# Refining a nanobody against a bacterial NIPSNAP domain-containing protein

A surface that mixes oily and charged side chains poses a chemical problem: a binder must cover the nonpolar patches without burying charges that have no partner. The site on this bacterial NIPSNAP domain-containing protein is such a surface, with aromatic, aliphatic and arginine residues spread over helices, strands and loops. Every structure here is predicted, and every binding outcome is computed from those structures rather than measured.

Target sequence: MPTVQLRRYEIEDGQMDVFLPYWKKLIEQREKFGFRVVFAYVDETNNDIVWAVEHDGDFAAAEAEYFHSSERAAALIGAPLVMKGIKVGMASRVV

Starting nanobody: ELQLVESGGGLVQAGGSLTVSCAASGFIFSSYIMHWSRQAPGKERELVATILISGDTFYADTVKGRFTISRDNAKNTLYLQMNSLKPEDTAMYYCARAQLGNDFQLYWGQGTQVTVSG

Folding the sequences together gives this model.
Amino acid sequence: MPTVQLRRYEIEDGQMDVFLPYWKKLIEQREKFGFRVVFAYVDETNNDIVWAVEHDGDFAAAEAEYFHSSERAAALIGAPLVMKGIKVGMASRVV
Amino acid sequence: ELQLVESGGGLVQAGGSLTVSCAASGFIFSSYIMHWSRQAPGKERELVATILISGDTFYADTVKGRFTISRDNAKNTLYLQMNSLKPEDTAMYYCARAQLGNDFQLYWGQGTQVTVSG
């Protein structure tokens, strides 16, 4: 069974449209390390993006490789920093 | 207690050079990716330079070739060498610590002002 991680990003008011292209660039790089997006939604009420990724192998090892990667660093650079907070948790499927 | 203290900002003429530094304490400096960011008046804060734990560096297109990020892990100090400065480089400059497991840096210094006059 793939390991699933749930992520919630709180975005500064009025900045979601500026943030989303940056988020998409990061996702493209994360996918190169064996991650797959399960779902992604903007929570319009709370101005959050809520999304999940999964990985079939060693999730922690793949995540560490991604976080230290040149690909991630290149995707982050030059982006406006409009994220107010982040919540990350490991997830179990219930349905 | 985690602290990041920037210094070395000031007034410089266009075409000039300036180095800002960041003294880090309260964490194992060598174990973290470090960034420089800046915020110009009326604009969002942006990342301009990143140095990985490996020592590899990355730059925003607007500063590439002019700015150099470096670190001295023995002194827990991060540096940004800024050359060929332009008026549009005028901003408050912040160092920031990356945190593994999160995409968002949770701690910033107070910043150091760099003002470039034409």

Residues are numbered sequentially along each chain, not by an antibody scheme. Each step changes the running best nanobody.

## Step 1: N102F

In CDR3, N102 rests against target I86. With phenylalanine there, predicted affinity increases greatly, and this becomes the running best. F102 reaches both I86 and V88 on a target strand, so the larger side chain probably covers more nonpolar surface. Binder I33 and A98 also gain contact with target F67.

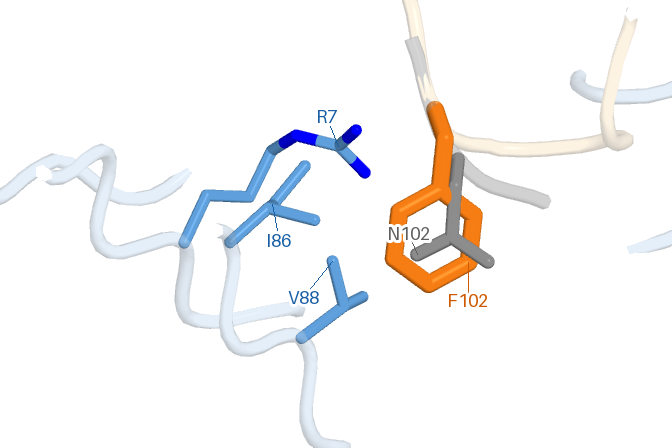
N102F beside target R7, I86 and V88, with the old side chain gray, the new one orange and target residues blue. Throughout, dashed lines are the polar contacts of just the one model drawn; the text goes by what most predictions agree on, which may be fewer bonds.

## Step 2: L52I and Q105L

L52 in CDR2 touches target A73, while Q105 in CDR3 lies against target I86 and hydrogen-bonds to its backbone. The pair underperforms in silico and is dropped. I52 shifts to target S70, and L105 to target M83. Leucine's side chain cannot make the hydrogen bond, a plausible cost, though either change could be responsible.

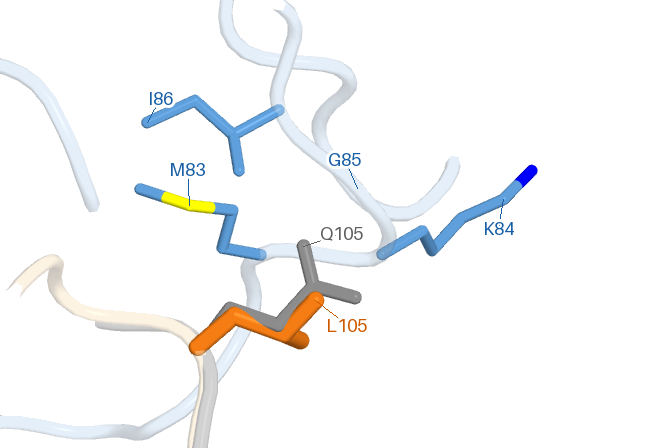
Q105L with target M83, K84, G85 and I86.

## Step 3: I33P and L100P

I33 in CDR1 contacts target F67 and H68, and L100 in CDR3 also meets that phenylalanine. Together the prolines are predicted to be advantageous, and both are carried forward. Each sits against target F67, while binder D103 gains a hydrogen bond to target Y66 and binder F104 reaches target W23. Proline restricts the backbone, so the pair may hold the loops in a useful shape.

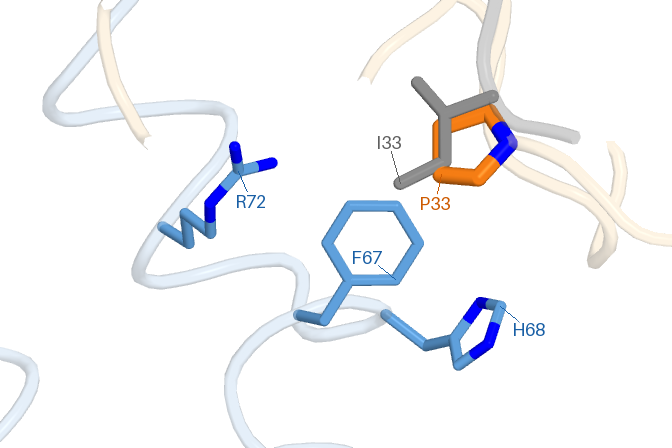
I33P near target F67, H68 and R72.

## Step 4: S31P

S31 in CDR1 only grazes target H68. This variant is a poorer predicted binder, so serine stays. P31 remains marginal, and binder I53 loses its contact with target H68. Stiffening the loop here may displace neighbors without adding anything in return.

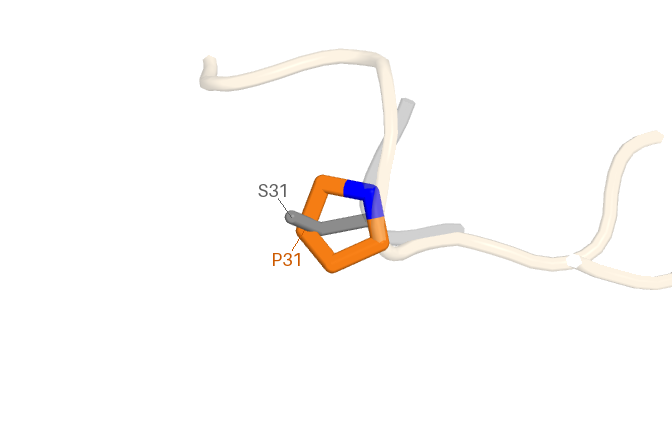
S31P, with no target residue near enough to draw.

## Step 5: I53L and A98I

I53 in CDR2 leans on target H68, and A98 in CDR3 on target F67. The changes are predicted to destabilize the complex severely and are discarded. L53 keeps its partner, but I98 leaves target F67 and merely brushes target R72 and L76. Binder L47 also loses a backbone hydrogen bond to target A79. Crowding at position 98 is a likely cause, although it is not tested alone.

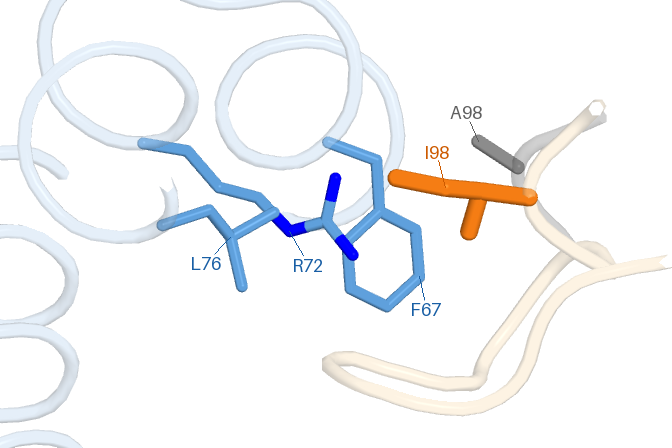
A98I among target F67, R72 and L76.

## Step 6: F58W and F102M

F58 in CDR2 covers target S70, A73 and A74, while F102 covers target I86 and V88. Predicted affinity decreases sharply, and the running best stands. No reliable binding arrangement emerges, so contacts cannot explain the loss. Tryptophan might be too bulky against the target helix, but methionine's share is unknown.

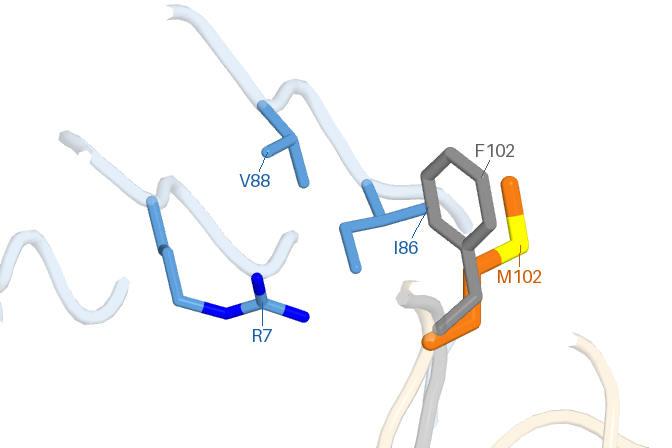
F102M with target R7, I86 and V88.

## Step 7: F102R

The ring lying over target I86 and V88 now gives way to arginine. The change is predicted to be tolerated, with no clear gain, and is not kept. R102 lies along target I86 and hydrogen-bonds to its backbone. A long side chain with a polar tip can apparently stand in for an aromatic one here.

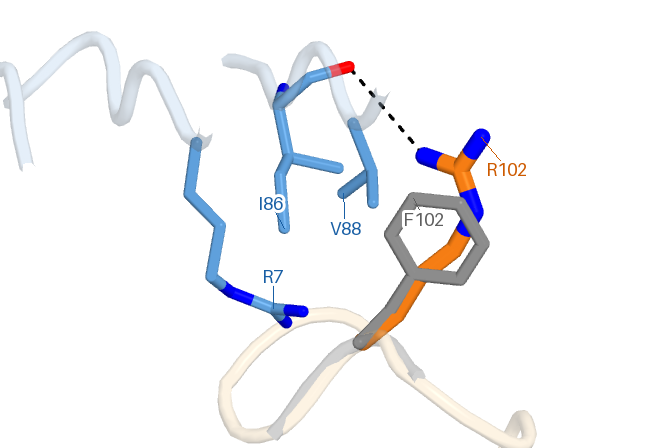
F102R alongside target R7, I86 and V88.

## Step 8: L52F, Y59N and F104I

In CDR2, L52 contacts target S70 and A73, and Y59 skims target I77. F104 in CDR3 nests among target F19, Y22, W23, L26, L76 and M83. The result is a far poorer predicted binder and is set aside. Its placement on the target is too uncertain to interpret. Isoleucine may underfill the pocket, but either CDR2 change could also be responsible.

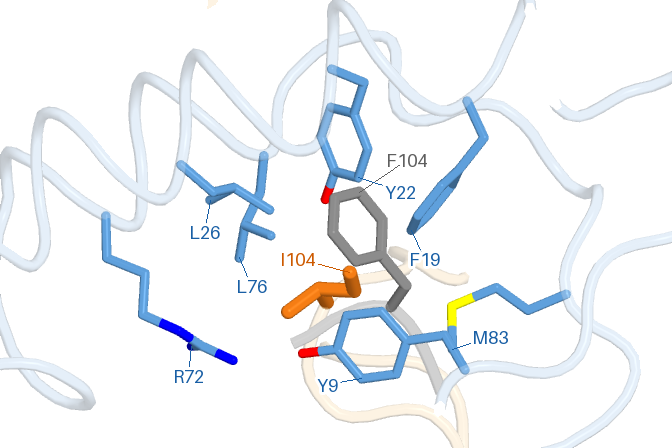
F104I with target Y9, F19, Y22, L26, R72, L76 and M83.

## Step 9: Q99E

Q99 in CDR3 makes only glancing contact with target F67. Predicted affinity is essentially unchanged, as is the running best. E99 is just as peripheral, which may explain why its charge matters little. Binder D103 loses its hold on target Y66 without evident cost.

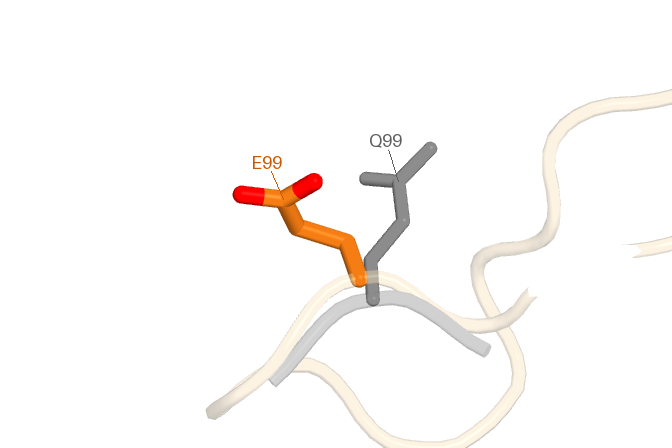
Q99E, with no target residue within drawing distance.

## Step 10: Y32W, L52T and Q99G

Y32 in CDR1 and Q99 both brush target F67, while L52 sits against target S70 and A73. This combination is predicted to be highly damaging and is abandoned. W32 presses on target F67, but T52 makes only faint contacts, binder P100 leaves target F67, and framework contacts with target A79 and V82 disappear. A smaller residue at 52 and a flexible glycine may loosen more than the new contacts repay.

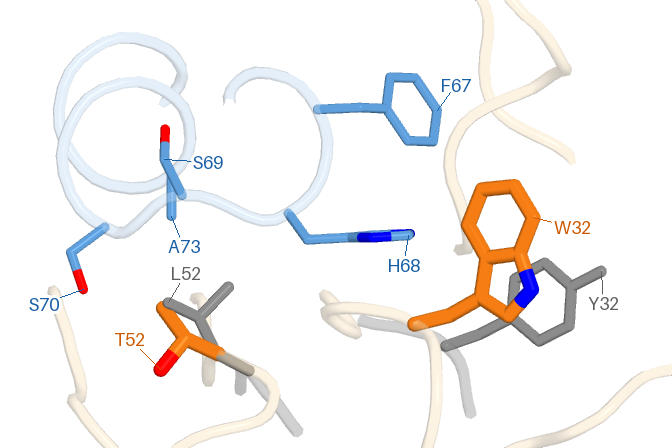
L52T and Y32W with target F67, H68, S69, S70 and A73.

## Step 11: P33I, Q99N and L106G

P33 rests on target F67, while CDR3 residues Q99 and L106 graze target F67 and L81, respectively. The variant underperforms in silico and goes no further. I33 moves to target H68, N99 and G106 find no steady partner, and CDR2 loses contacts with target H68 and A73. Removing a proline while adding a glycine may leave the loops too mobile.

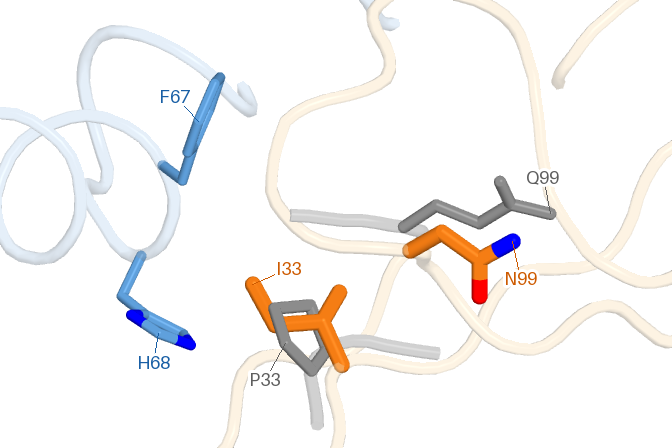
P33I and Q99N near target F67 and H68.

## Step 12: Y32R

Y32 has only a light contact with target F67. Arginine here is predicted to destabilize the complex strongly, so tyrosine remains. R32 has no lasting target contact, binder P33 and A98 lose target F67, and binder I53 loses target H68. The tyrosine probably supports the surrounding loops, showing how a residue can matter beyond what it touches.

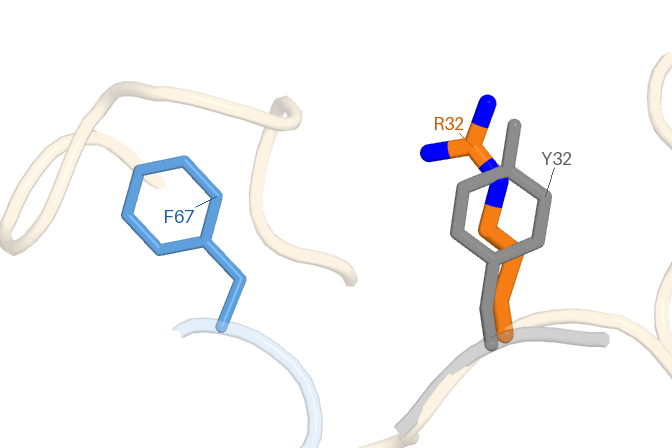
Y32R beside target F67.

## Step 13: D56E, Q99E and F102R

D56 in CDR2 just reaches target S70, Q99 skims target F67, and F102 covers target I86 and V88. The trio outperforms the running best in silico and replaces it. E56 hydrogen-bonds to target S70, E99 stays peripheral, R102 keeps target I86, and binder F58 gains target I77. Since Q99E and F102R are each neutral alone, the longer reach of E56 is the likeliest cause, though the changes may cooperate.

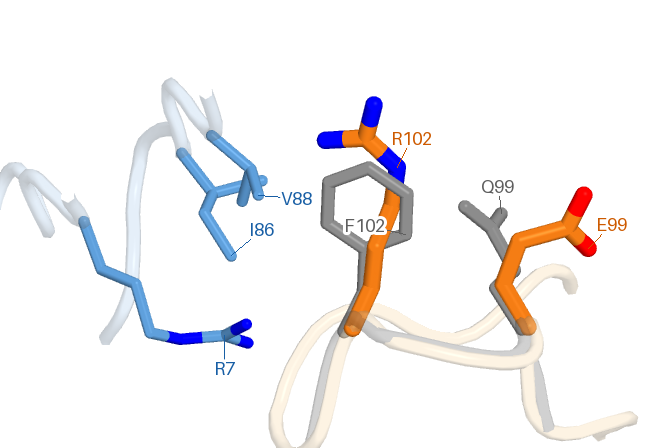
F102R and Q99E with target R7, I86 and V88.

## Step 14: P33I and L106A

P33 now contacts target F67 and H68, while L106 lies at the edge of target L81. The pair performs about the same in silico and is not adopted. I33 keeps both partners, and A106 has no steady one. Proline at 33 therefore seems dispensable in this background.

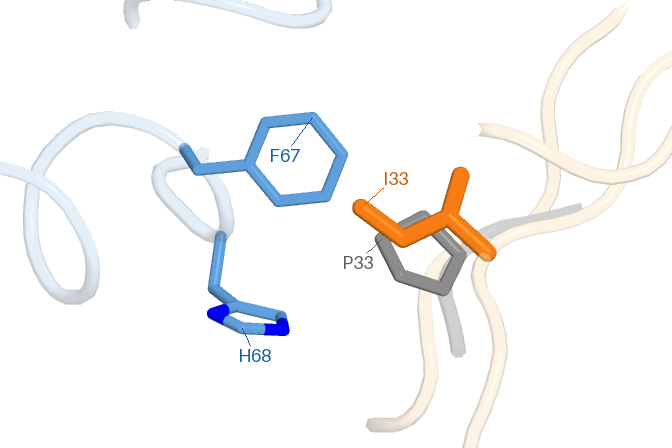
P33I against target F67 and H68.

## Step 15: F104E

F104 fills the pocket lined by target F19, Y22, W23, L26, L76, A79 and M83. Glutamate is predicted to be tolerated but brings no advantage, so phenylalanine stays. E104 forms salt bridges with target R7 and R30 and a hydrogen bond with target Y9. These polar partners probably compensate for the lost hydrophobic contact.

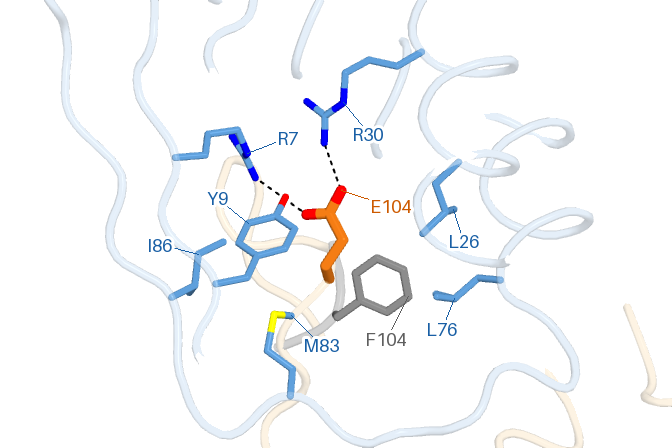
F104E among target R7, Y9, L26, R30, L76, M83 and I86.

## Step 16: Y32K and D103E

Y32 now lies against target F67, and D103 in CDR3 touches target L26 and forms salt bridges with target R30 and R72. Predicted affinity decreases, and neither change is kept. K32 has no steady partner, while E103 touches target R72 but loses both salt bridges. The longer acid may fit poorly between the arginines, and step 12 suggests that losing the tyrosine also contributes.

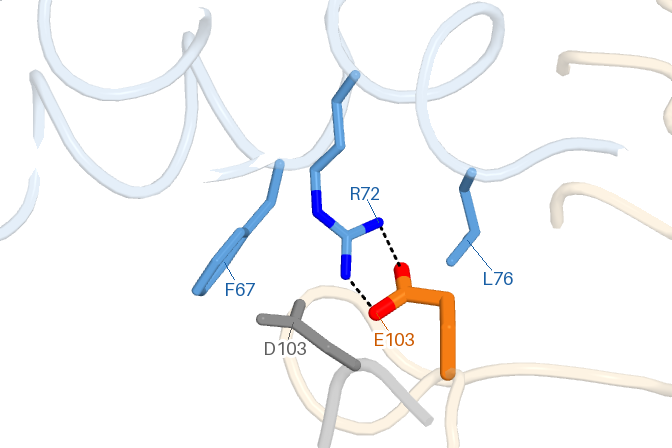
D103E with target F67, R72 and L76, the old binder overlaid on the new pose.

## What the predictions favor

The best design comes from step 13 and is a far better predicted binder than the start, with a confidently modelled interface. It carries I33P, D56E, Q99E, L100P and N102R.

Final nanobody: ELQLVESGGGLVQAGGSLTVSCAASGFIFSSYPMHWSRQAPGKERELVATILISGETFYADTVKGRFTISRDNAKNTLYLQMNSLKPEDTAMYYCARAEPGRDFQLYWGQGTQVTVSG

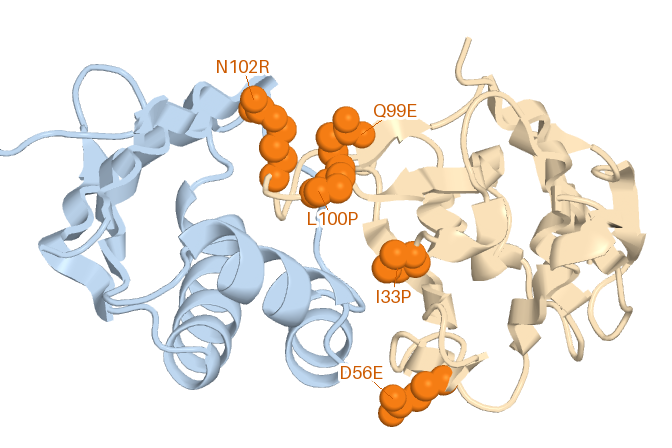
The final complex, with the target pale blue, the binder pale orange and side chains that differ from the start as orange spheres.

In CDR3, the predictions favor a large side chain at 102, phenylalanine or arginine, against target I86, and aspartate at 103 between target R30 and R72. Position 104 can either fill the hydrophobic pocket with phenylalanine or engage the nearby target arginines with glutamate.

Around target F67 and H68, they favor tyrosine at binder position 32, isoleucine at 53, a small residue at 98 and the proline pair at 33 and 100, though isoleucine can serve at 33. Binder L52, E56 and F58 follow the helix around target S70 and A73, supplying nonpolar cover and a hydrogen bond. Framework R45 and L47, never varied, make backbone hydrogen bonds to the target loop from G78 to L81.

The predictions argue against a positive residue at 32 and proline at 31. More tentatively, because these changes come only in combinations, they disfavor extra bulk at 58 or 98, replacing L52, and lengthening the acid at 103.